# Design review: a minibinder for a polymerase beta nucleotidyltransferase domain

The target is a polymerase beta nucleotidyltransferase domain-containing protein from the PVC group, and the sequence may represent just one domain of it.

Target sequence: MGISKKYLAENFVPVHFDPERLAAVLKEQLPVVDFCFLMGSAADGIVNAYSDLDLAFYLMGKSSYSFYTQAMEAVRSVVPDVRCDIGILNSAEPIYRFEALKGRLLFARDQERYVTFFSKTCREYESQMFDYERQLKYRRACLATG

Starting binder: MKKEEKEKLEKRLKHLKDLIKVLEQKKKEIEESPKYTDSIVNEVSTYLKLIIARKKKVEKELKKL

Modelled complex:
């Protein structure tokens, strides 16, 4: 059956933006950022109204409250009508870091540091997803019953 | 029990497919840029081959269910 008018209104108007313009602005305005990503559906330059614009940043120095304000202002200068959600990659869990890798790399100031982060994240993601102790628990449960 | 085992293998397959996609995108980026060394290209390629092999093993186990 067809989609109701009410449902269509709730899915409402997506916001379009240029990810390359966003990258240029972020790179210029946020010198502490070594590299960063658009995550999720925003990677294609479209933000749905039920979604925030998700950004993940890797910093060359300490993050501060002023960083979040500066990043949000920089994003707002390119994408004024959306909320943004800002994450910091430096101490994030491997699953979150891996989700950033699935997104769109906006820029990287140093290729070697970025590749180091990439390789470490993939290996830690794999290790976390296939935790050996979880598999040993299954194996012990099976042996105890059989 | 076969349903639980199948669901676990399907979840693992999804994670491996996601990892393969990320590694393939990175490999392409590295190959297109002269800034990366042969050592980095080889590392990514070798890891991708390992993950593809693991995916095939999971696919084989899924066919048995």
């Amino acid at each position: 059956m067809g989609i109701s008018k009410k449902y269509l209104a709730e899915n409402f108007v997506p916001v379009h933006f240029d990810p390359e313009r966003l990258a240029a602005v972020l790179k210029e305005q946020l010198p502490v950022v070594d590299f960063c990503f658009l995550m999720g559906s925003a990677a294609d330059g479209i933000v749905n109204a039920y979604s925030d614009l998700d950004l993940a940043f890797y910093l060359m120095g300490k993050s501060s409250y002023s960083f979040y304000t500066q990043a949000m202002e920089a994003v707002r200068s390119v994408v004024p009508d959306v909320r943004c959600d800002i994450g910091i990659l430096n101490s994030a869990e491997p699953i979150y870091r891996f989700e950033a890798l699935k997104g769109r790399l906006l820029f990287a100031r140093d290729q070697e540091r970025y590749v180091t982060f990439f390789s470490k994240t993939c290996r830690e993601y794999e290790s976390q997803m296939f935790d050996y102790e979880r598999q040993l628990k299954y194996r012990r449960a099976c042996l105890a019953t059989g | 029990m076969k349903k639980e085992e199948k669901e676990k293998l399907e979840k693992r397959l999804k994670h491996l497919k996601d990892l393969i996609k990320v590694l393939e995108q990175k490999k392409k980026e590295i190959e297109e840029s002269p800034k990366y060394t042969d050592s980095i290209v080889n590392e990514v390629s070798t890891y991708l081959k390992l993950i593809i092999a693991r995916k095939k093993k999971v696919e084989k186990e899924l066919k048995k269910l």

The site is a largely helical surface where F98, L101, Y114, V115, F118, C122, Y125 and M129 lie among charged residues such as K102, E112, R123 and E126. The 65-residue binder meets it with two helices and their connecting loop. Below, residues numbered 98 or higher belong to the target and the rest to the binder.

All structures and affinity changes come from a computational model's assessment of predicted interfaces, not from measurement. Each candidate is built on and compared with the baseline, the best design so far.

## 1. L19I+Y47R

L19, in the first helix, packs against target F98, C122 and E126. Y47, in the second, touches R123 and hydrogen-bonds to E126 and the C122 backbone. The candidate ranks level with the baseline and is set aside. I19 trades C122 for Y125, while R47 loses the tyrosine's bonds and sits near the similarly charged R123. New contacts elsewhere may compensate.

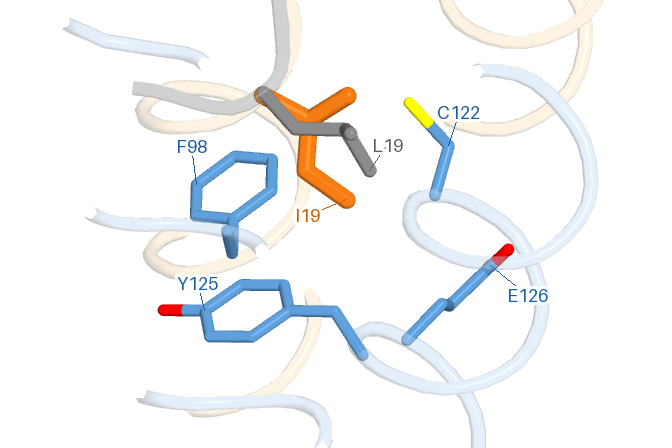
L19I beside target F98, C122, Y125 and E126, with the old side chain gray, the new one orange and target residues blue, as in all close-ups. Each close-up shows one of several predicted models, with close polar atoms joined by dashes; some don't hold up in repeat predictions, and the text doesn't count them.

## 2. V22L+Y36L

V22 rests against target F98, L101, K102 and F118, and loop residue Y36 touches V115 and hydrogen-bonds to Q111. Expected affinity is essentially unchanged, so the baseline stays. L22 keeps the same partners, suggesting room for a slightly larger aliphatic group. L36 packs against Q111 and E112 without the hydrogen bond.

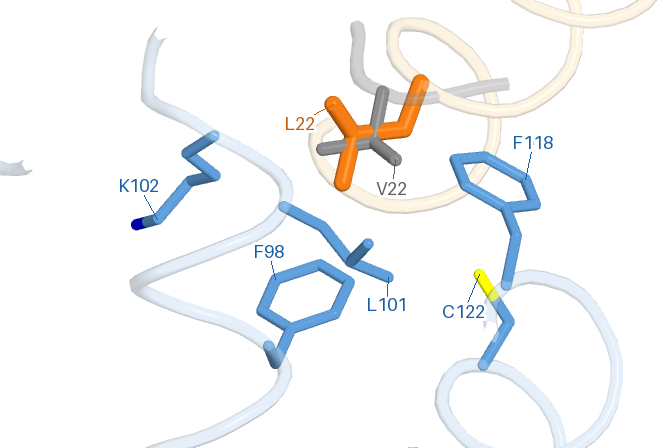
V22L with target F98, L101, K102, F118 and C122.

## 3. L19F+E29Y

L19 lies against target F98, C122 and E126, while E29, further along the first helix, only grazes L105 and Y114. This pair ranks worse and is dropped. No reliable binding pose emerges, so contacts cannot show which change is responsible.

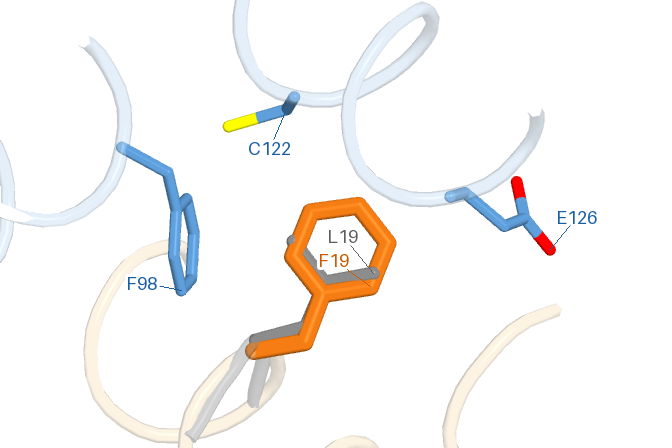
L19F laid onto the earlier design's pose, with target F98, C122 and E126.

## 4. H15I+L19Y

H15, in the first helix, hydrogen-bonds to target Y125 and packs against it and M129. L19 sits a turn away, on F98, C122 and E126. The ranking barely moves, and neither change is kept. I15 retains only M129, while Y19 contacts F98, C122 and Y125 and bonds to the C122 backbone. Position 19 can apparently hold a ring, so bulk alone is a poor explanation for candidate 3.

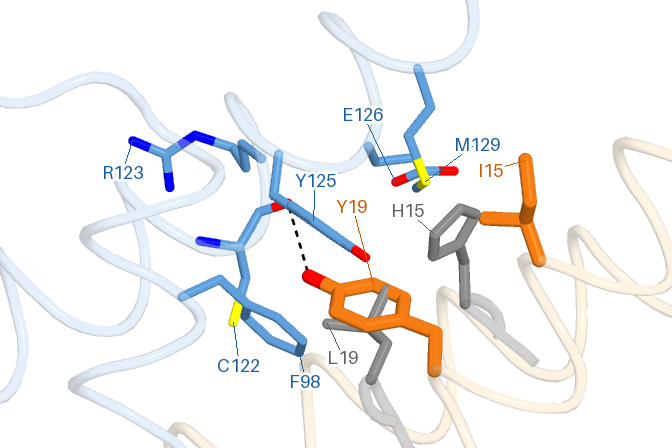
L19Y and H15I with target F98, C122, R123, Y125, E126 and M129.

## 5. H15Y+E29L+Y47W

H15 engages target Y125 and M129, E29 skims L105 and Y114, and Y47 touches C122, R123 and E126. Together the changes are expected to reduce affinity, and they are discarded. The model cannot place this binder with confidence. Larger rings at 15 and 47 might crowd the interface, but that is conjecture.

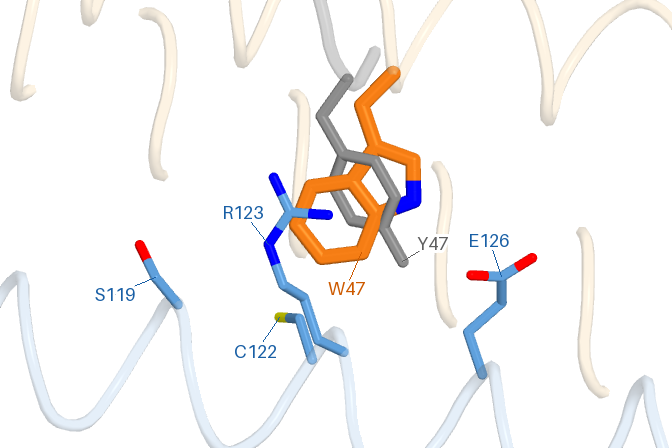
Y47W with target S119, C122, R123 and E126.

## 6. L23I+K26E

In the first helix, L23 touches target F118, while K26 lies along Y114 and F118 and hydrogen-bonds to Y114. The candidate ranks about the same, leaving the baseline in place. Both replacements preserve those contacts. Tolerance of a charge reversal suggests that the positive charge at 26 contributes little.

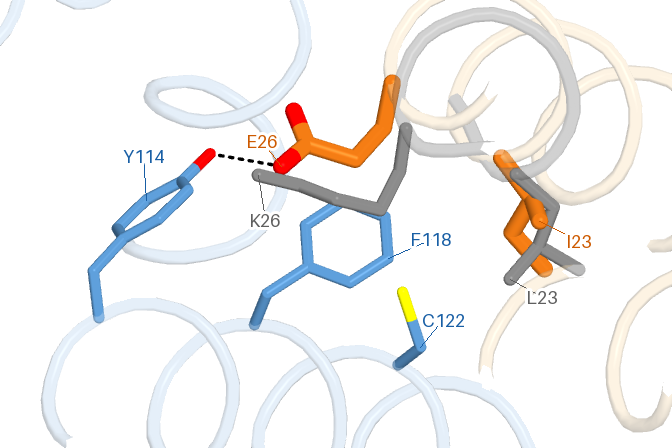
K26E and L23I with target Y114, F118 and C122.

## 7. H15Y+V22M

H15 contacts target Y125 and M129, and V22 sits among F98, L101, K102 and F118. The result ranks worse and is not kept. Its pose is too uncertain to interpret. H15Y also appears in candidate 5, which makes it a suspect, though it is never tested alone.

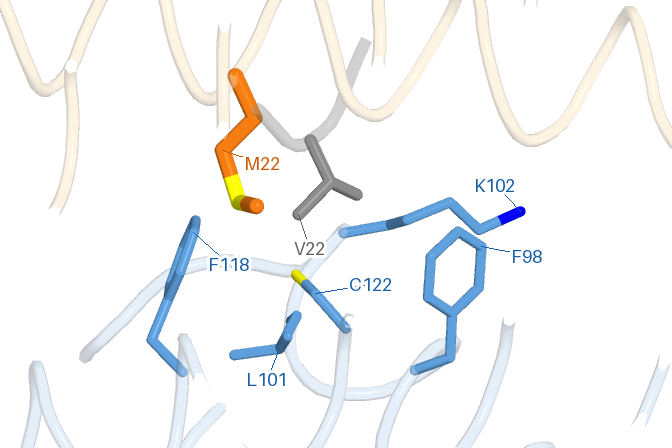
V22M with target F98, L101, K102, F118 and C122.

## 8. L16W+E29A+R54N

L16, in the first helix, has no consistent target partner, and E29 is marginal. R54, in the second helix, forms a salt bridge with target E126. Affinity is expected to fall, so the baseline holds. Asparagine cannot make that salt bridge, but without a dependable pose the cause remains open.

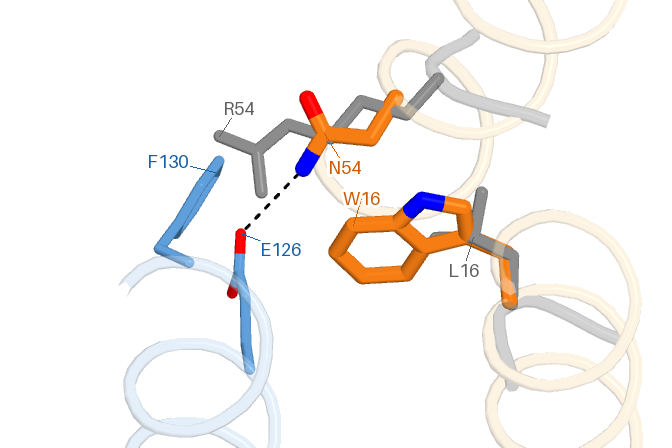
L16W and R54N with target E126 and F130.

## 9. K26F+I40Q

K26 packs against target Y114 and F118 and bonds to Y114, while I40, in the second helix, touches V115. This candidate ranks far better and becomes the baseline. F26 spans Y114, V115 and F118, and Q40 still touches V115. A nonpolar ring plausibly suits this aromatic patch better than a flexible, charged chain, although the two changes are not separated.

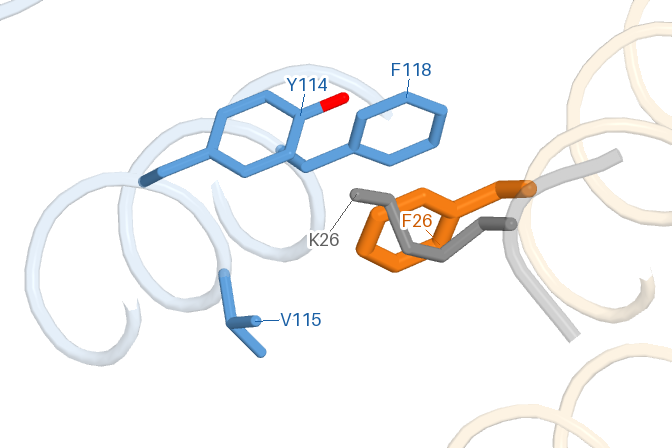
K26F with target Y114, V115 and F118.

## 10. L23F+F26L

L23 now touches target C122, and F26 covers Y114, V115 and F118. Exchanging their side chains is expected to reduce affinity sharply, and the swap is rejected. No convincing pose is found. Composition is unchanged, so placement seems to matter, perhaps because leucine cannot replace the ring at 26.

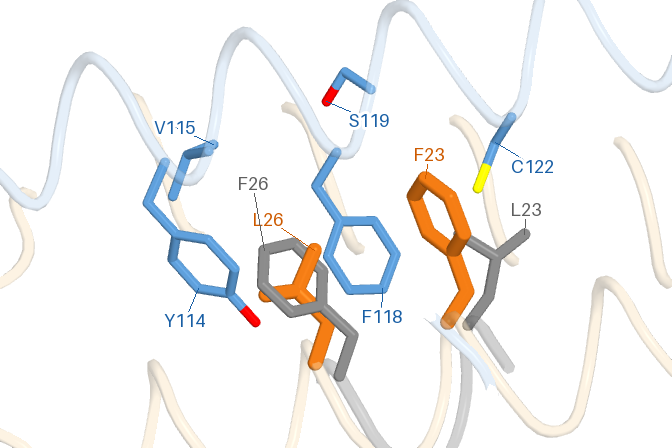
F26L and L23F with target Y114, V115, F118, S119 and C122.

## 11. D18A+R54K

D18, in the first helix, packs against target F98 and K102 and forms a salt bridge with the latter. R54 pairs with E126. The changes are expected to enhance affinity, and both carry forward. A18 touches only F98, and K54 preserves the E126 bridge. Removing a carboxylate from beside a hydrophobic ring may be worth more than the lost ion pair, though K54 could also contribute.

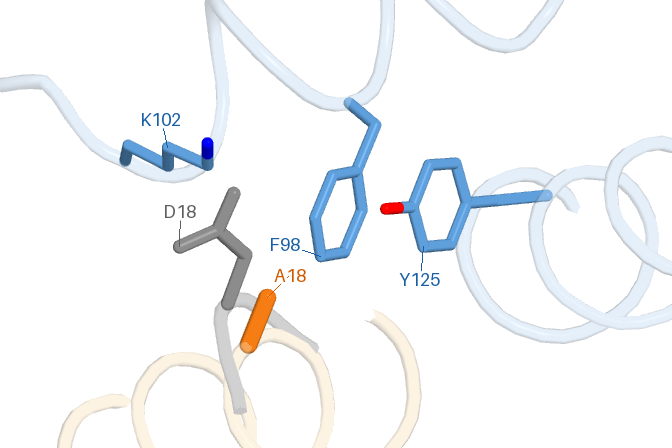
D18A with target F98, K102 and Y125.

## 12. R12Q+Y47S

R12, in the first helix, brushes target F130 and E133. Y47 packs against C122 and R123 and bonds to E126 and the C122 backbone. The pair ranks worse and is left behind. Q12 remains marginal, S47 has no stable partner, and V22 loses L101. Lost packing may contribute, but candidate 1 gives up Y47 without a net penalty, so tyrosine itself seems dispensable.

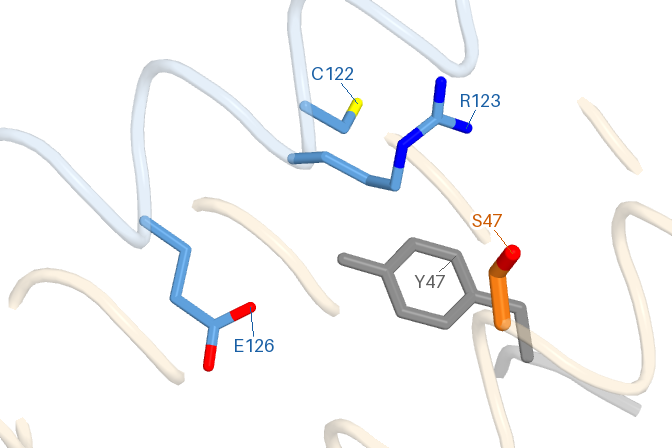
Y47S with target C122, R123 and E126.

## 13. H15V+I51Y

H15 bonds to target Y125 and packs against it and M129, while I51, in the second helix, touches E126. Ranking better, this candidate takes over as the baseline. V15 keeps both packing partners, and Y51 adds a hydrogen bond to E126 as Y47 loses its bonds to E126 and C122. Compact nonpolar packing at 15, the new bond, or both may explain the gain.

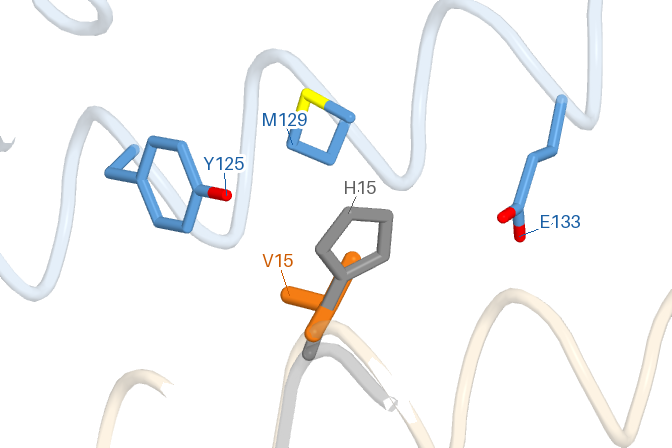
H15V with target Y125, M129 and E133.

## 14. L19I+L23Y+Y47E

L19 contacts target F98, C122, Y125 and E126, and L23 contacts F118 and C122. Y47 now lies against S119 and R123, bonding to R123. The trio is expected to enhance affinity and is adopted. I19 and Y23 keep their predecessors' partners, E47 makes no lasting contact, and Y51 draws away from E126. These contacts do not explain the gain, though Y23 may cover F118 and C122 more fully.

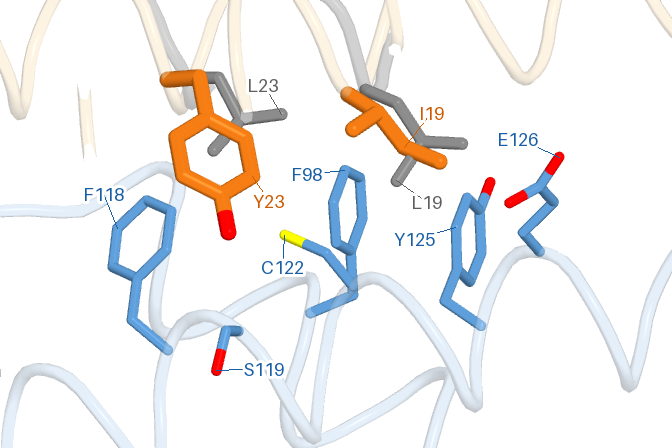
L19I and L23Y with target F98, F118, S119, C122, Y125 and E126.

## 15. V22D+Y36S

V22 packs among target F98, L101, K102 and F118, and Y36 against Q111 and V115. Expected affinity drops, and the baseline is retained. D22 touches only F98, with no salt bridge to K102. S36 bonds to Q111 but loses the ring's packing. Since leucines are tolerated at both positions, the loss of nonpolar surface is a likely cause.

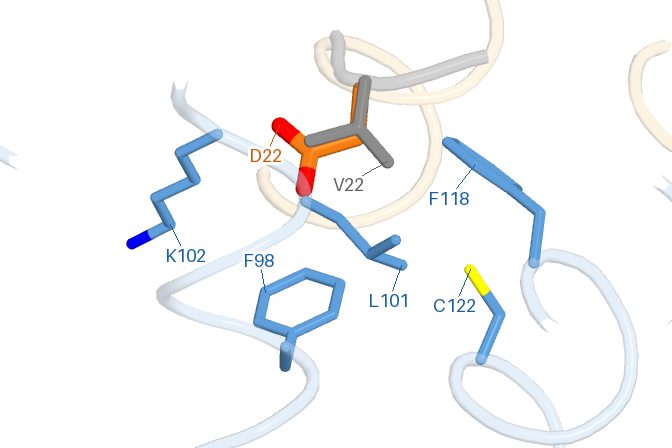
V22D with target F98, L101, K102, F118 and C122.

## 16. R12Y+Y51F

In this baseline R12 forms a salt bridge with target E126, and Y51 only skirts C122, R123 and E126. The candidate ranks on a par with the baseline and is not adopted. Y12 packs against E126 and hydrogen-bonds to it, perhaps standing in for the ion pair. F51 touches C122, and the hydroxyl at 51 appears unnecessary here.

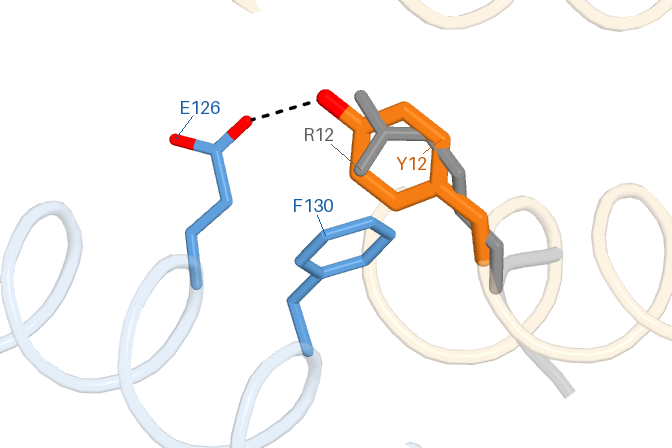
R12Y with target E126 and F130.

## 17. F26Y+Q40Y

F26 covers target Y114, V115 and F118, and Q40 now hydrogen-bonds to E112. The two tyrosines rank worse and are discarded. Y26 keeps the same partners. Y40 packs against Q111 and V115 and bonds to the Q111 backbone, while K35 loses Q111 and Y36 loses V115. Y40 may be displacing the loop, though a cost from the hydroxyl at 26 is also possible.

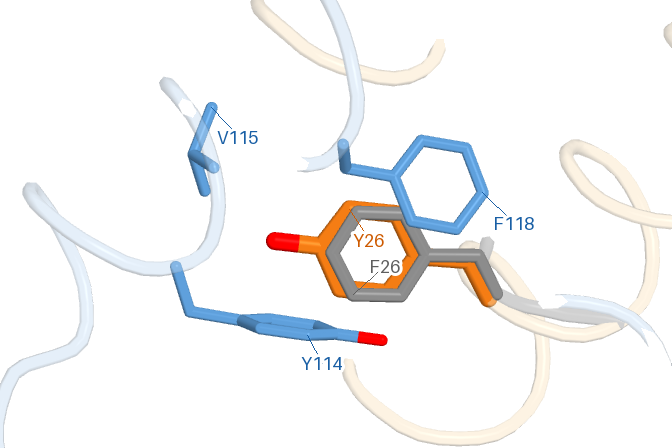
F26Y with target Y114, V115 and F118.

## 18. K11E+Q40E

K11, in the first helix, is barely within reach of target E133, and Q40 bonds to E112. No clear affinity change is expected, so the baseline stands. E11 stays peripheral, and E40 packs against Q111 instead of bonding to E112. That hydrogen bond therefore seems dispensable.

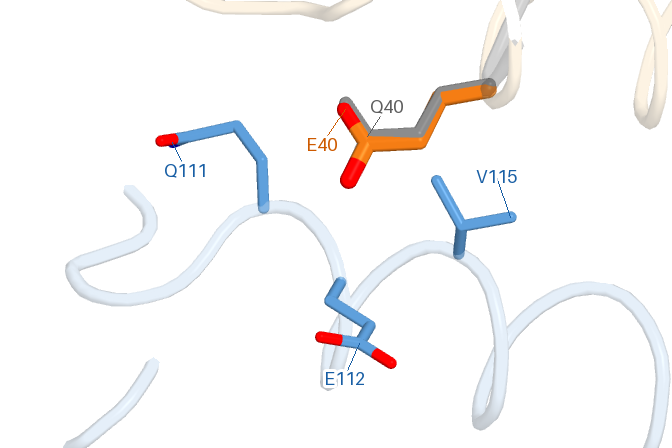
Q40E with target Q111, E112 and V115.

## The resulting design

Candidate 14 is the best overall. It ranks far better than the start and has a confidently predicted interface. It carries H15V+D18A+L19I+L23Y+K26F+I40Q+Y47E+I51Y+R54K.

Final binder: MKKEEKEKLEKRLKVLKAIIKVYEQFKKEIEESPKYTDSQVNEVSTELKLYIAKKKKVEKELKKL

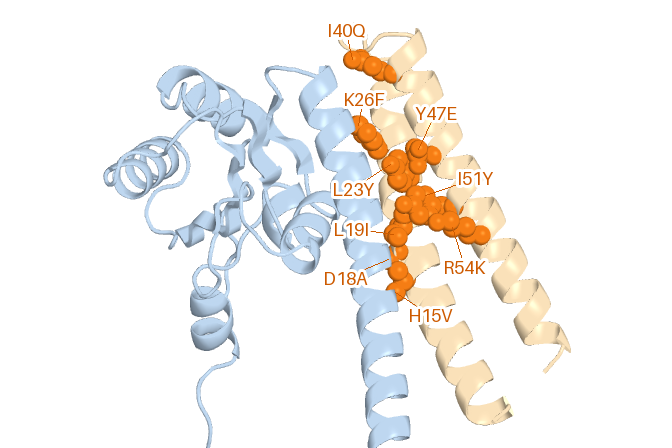
The whole final complex, with the target pale blue, the binder pale orange and side chains that differ from the start as orange spheres.

## What this target wants

The predictions favor a largely nonpolar face on the binder's first helix. Phenylalanine at 26, against target Y114, V115 and F118, accompanies the largest gain. Valine or leucine suits 22, among F98, L101, K102 and F118. The favored design completes this face with valine at 15 on Y125 and M129, alanine at 18 beside F98, isoleucine at 19 between F98 and Y125, and tyrosine at 23 over F118 and C122.

Around that face, the predictions favor a sizeable side chain at 36 packing near target Q111, and partners for E126, such as a cation at 54 and arginine or tyrosine at 12. Glutamine or glutamate serves at 40. The original hydrogen bonds from 15, 26 and 47 and the salt bridge from 18 can all be given up.

The predictions disfavor aspartate at 22 paired with serine at 36, exchanging the leucine and phenylalanine at 23 and 26, and tyrosines at both 26 and 40. Every candidate with tyrosine at 15 or a replacement for E29 also ranks worse. Since changes always come in groups, these warnings apply most firmly to the combinations tried.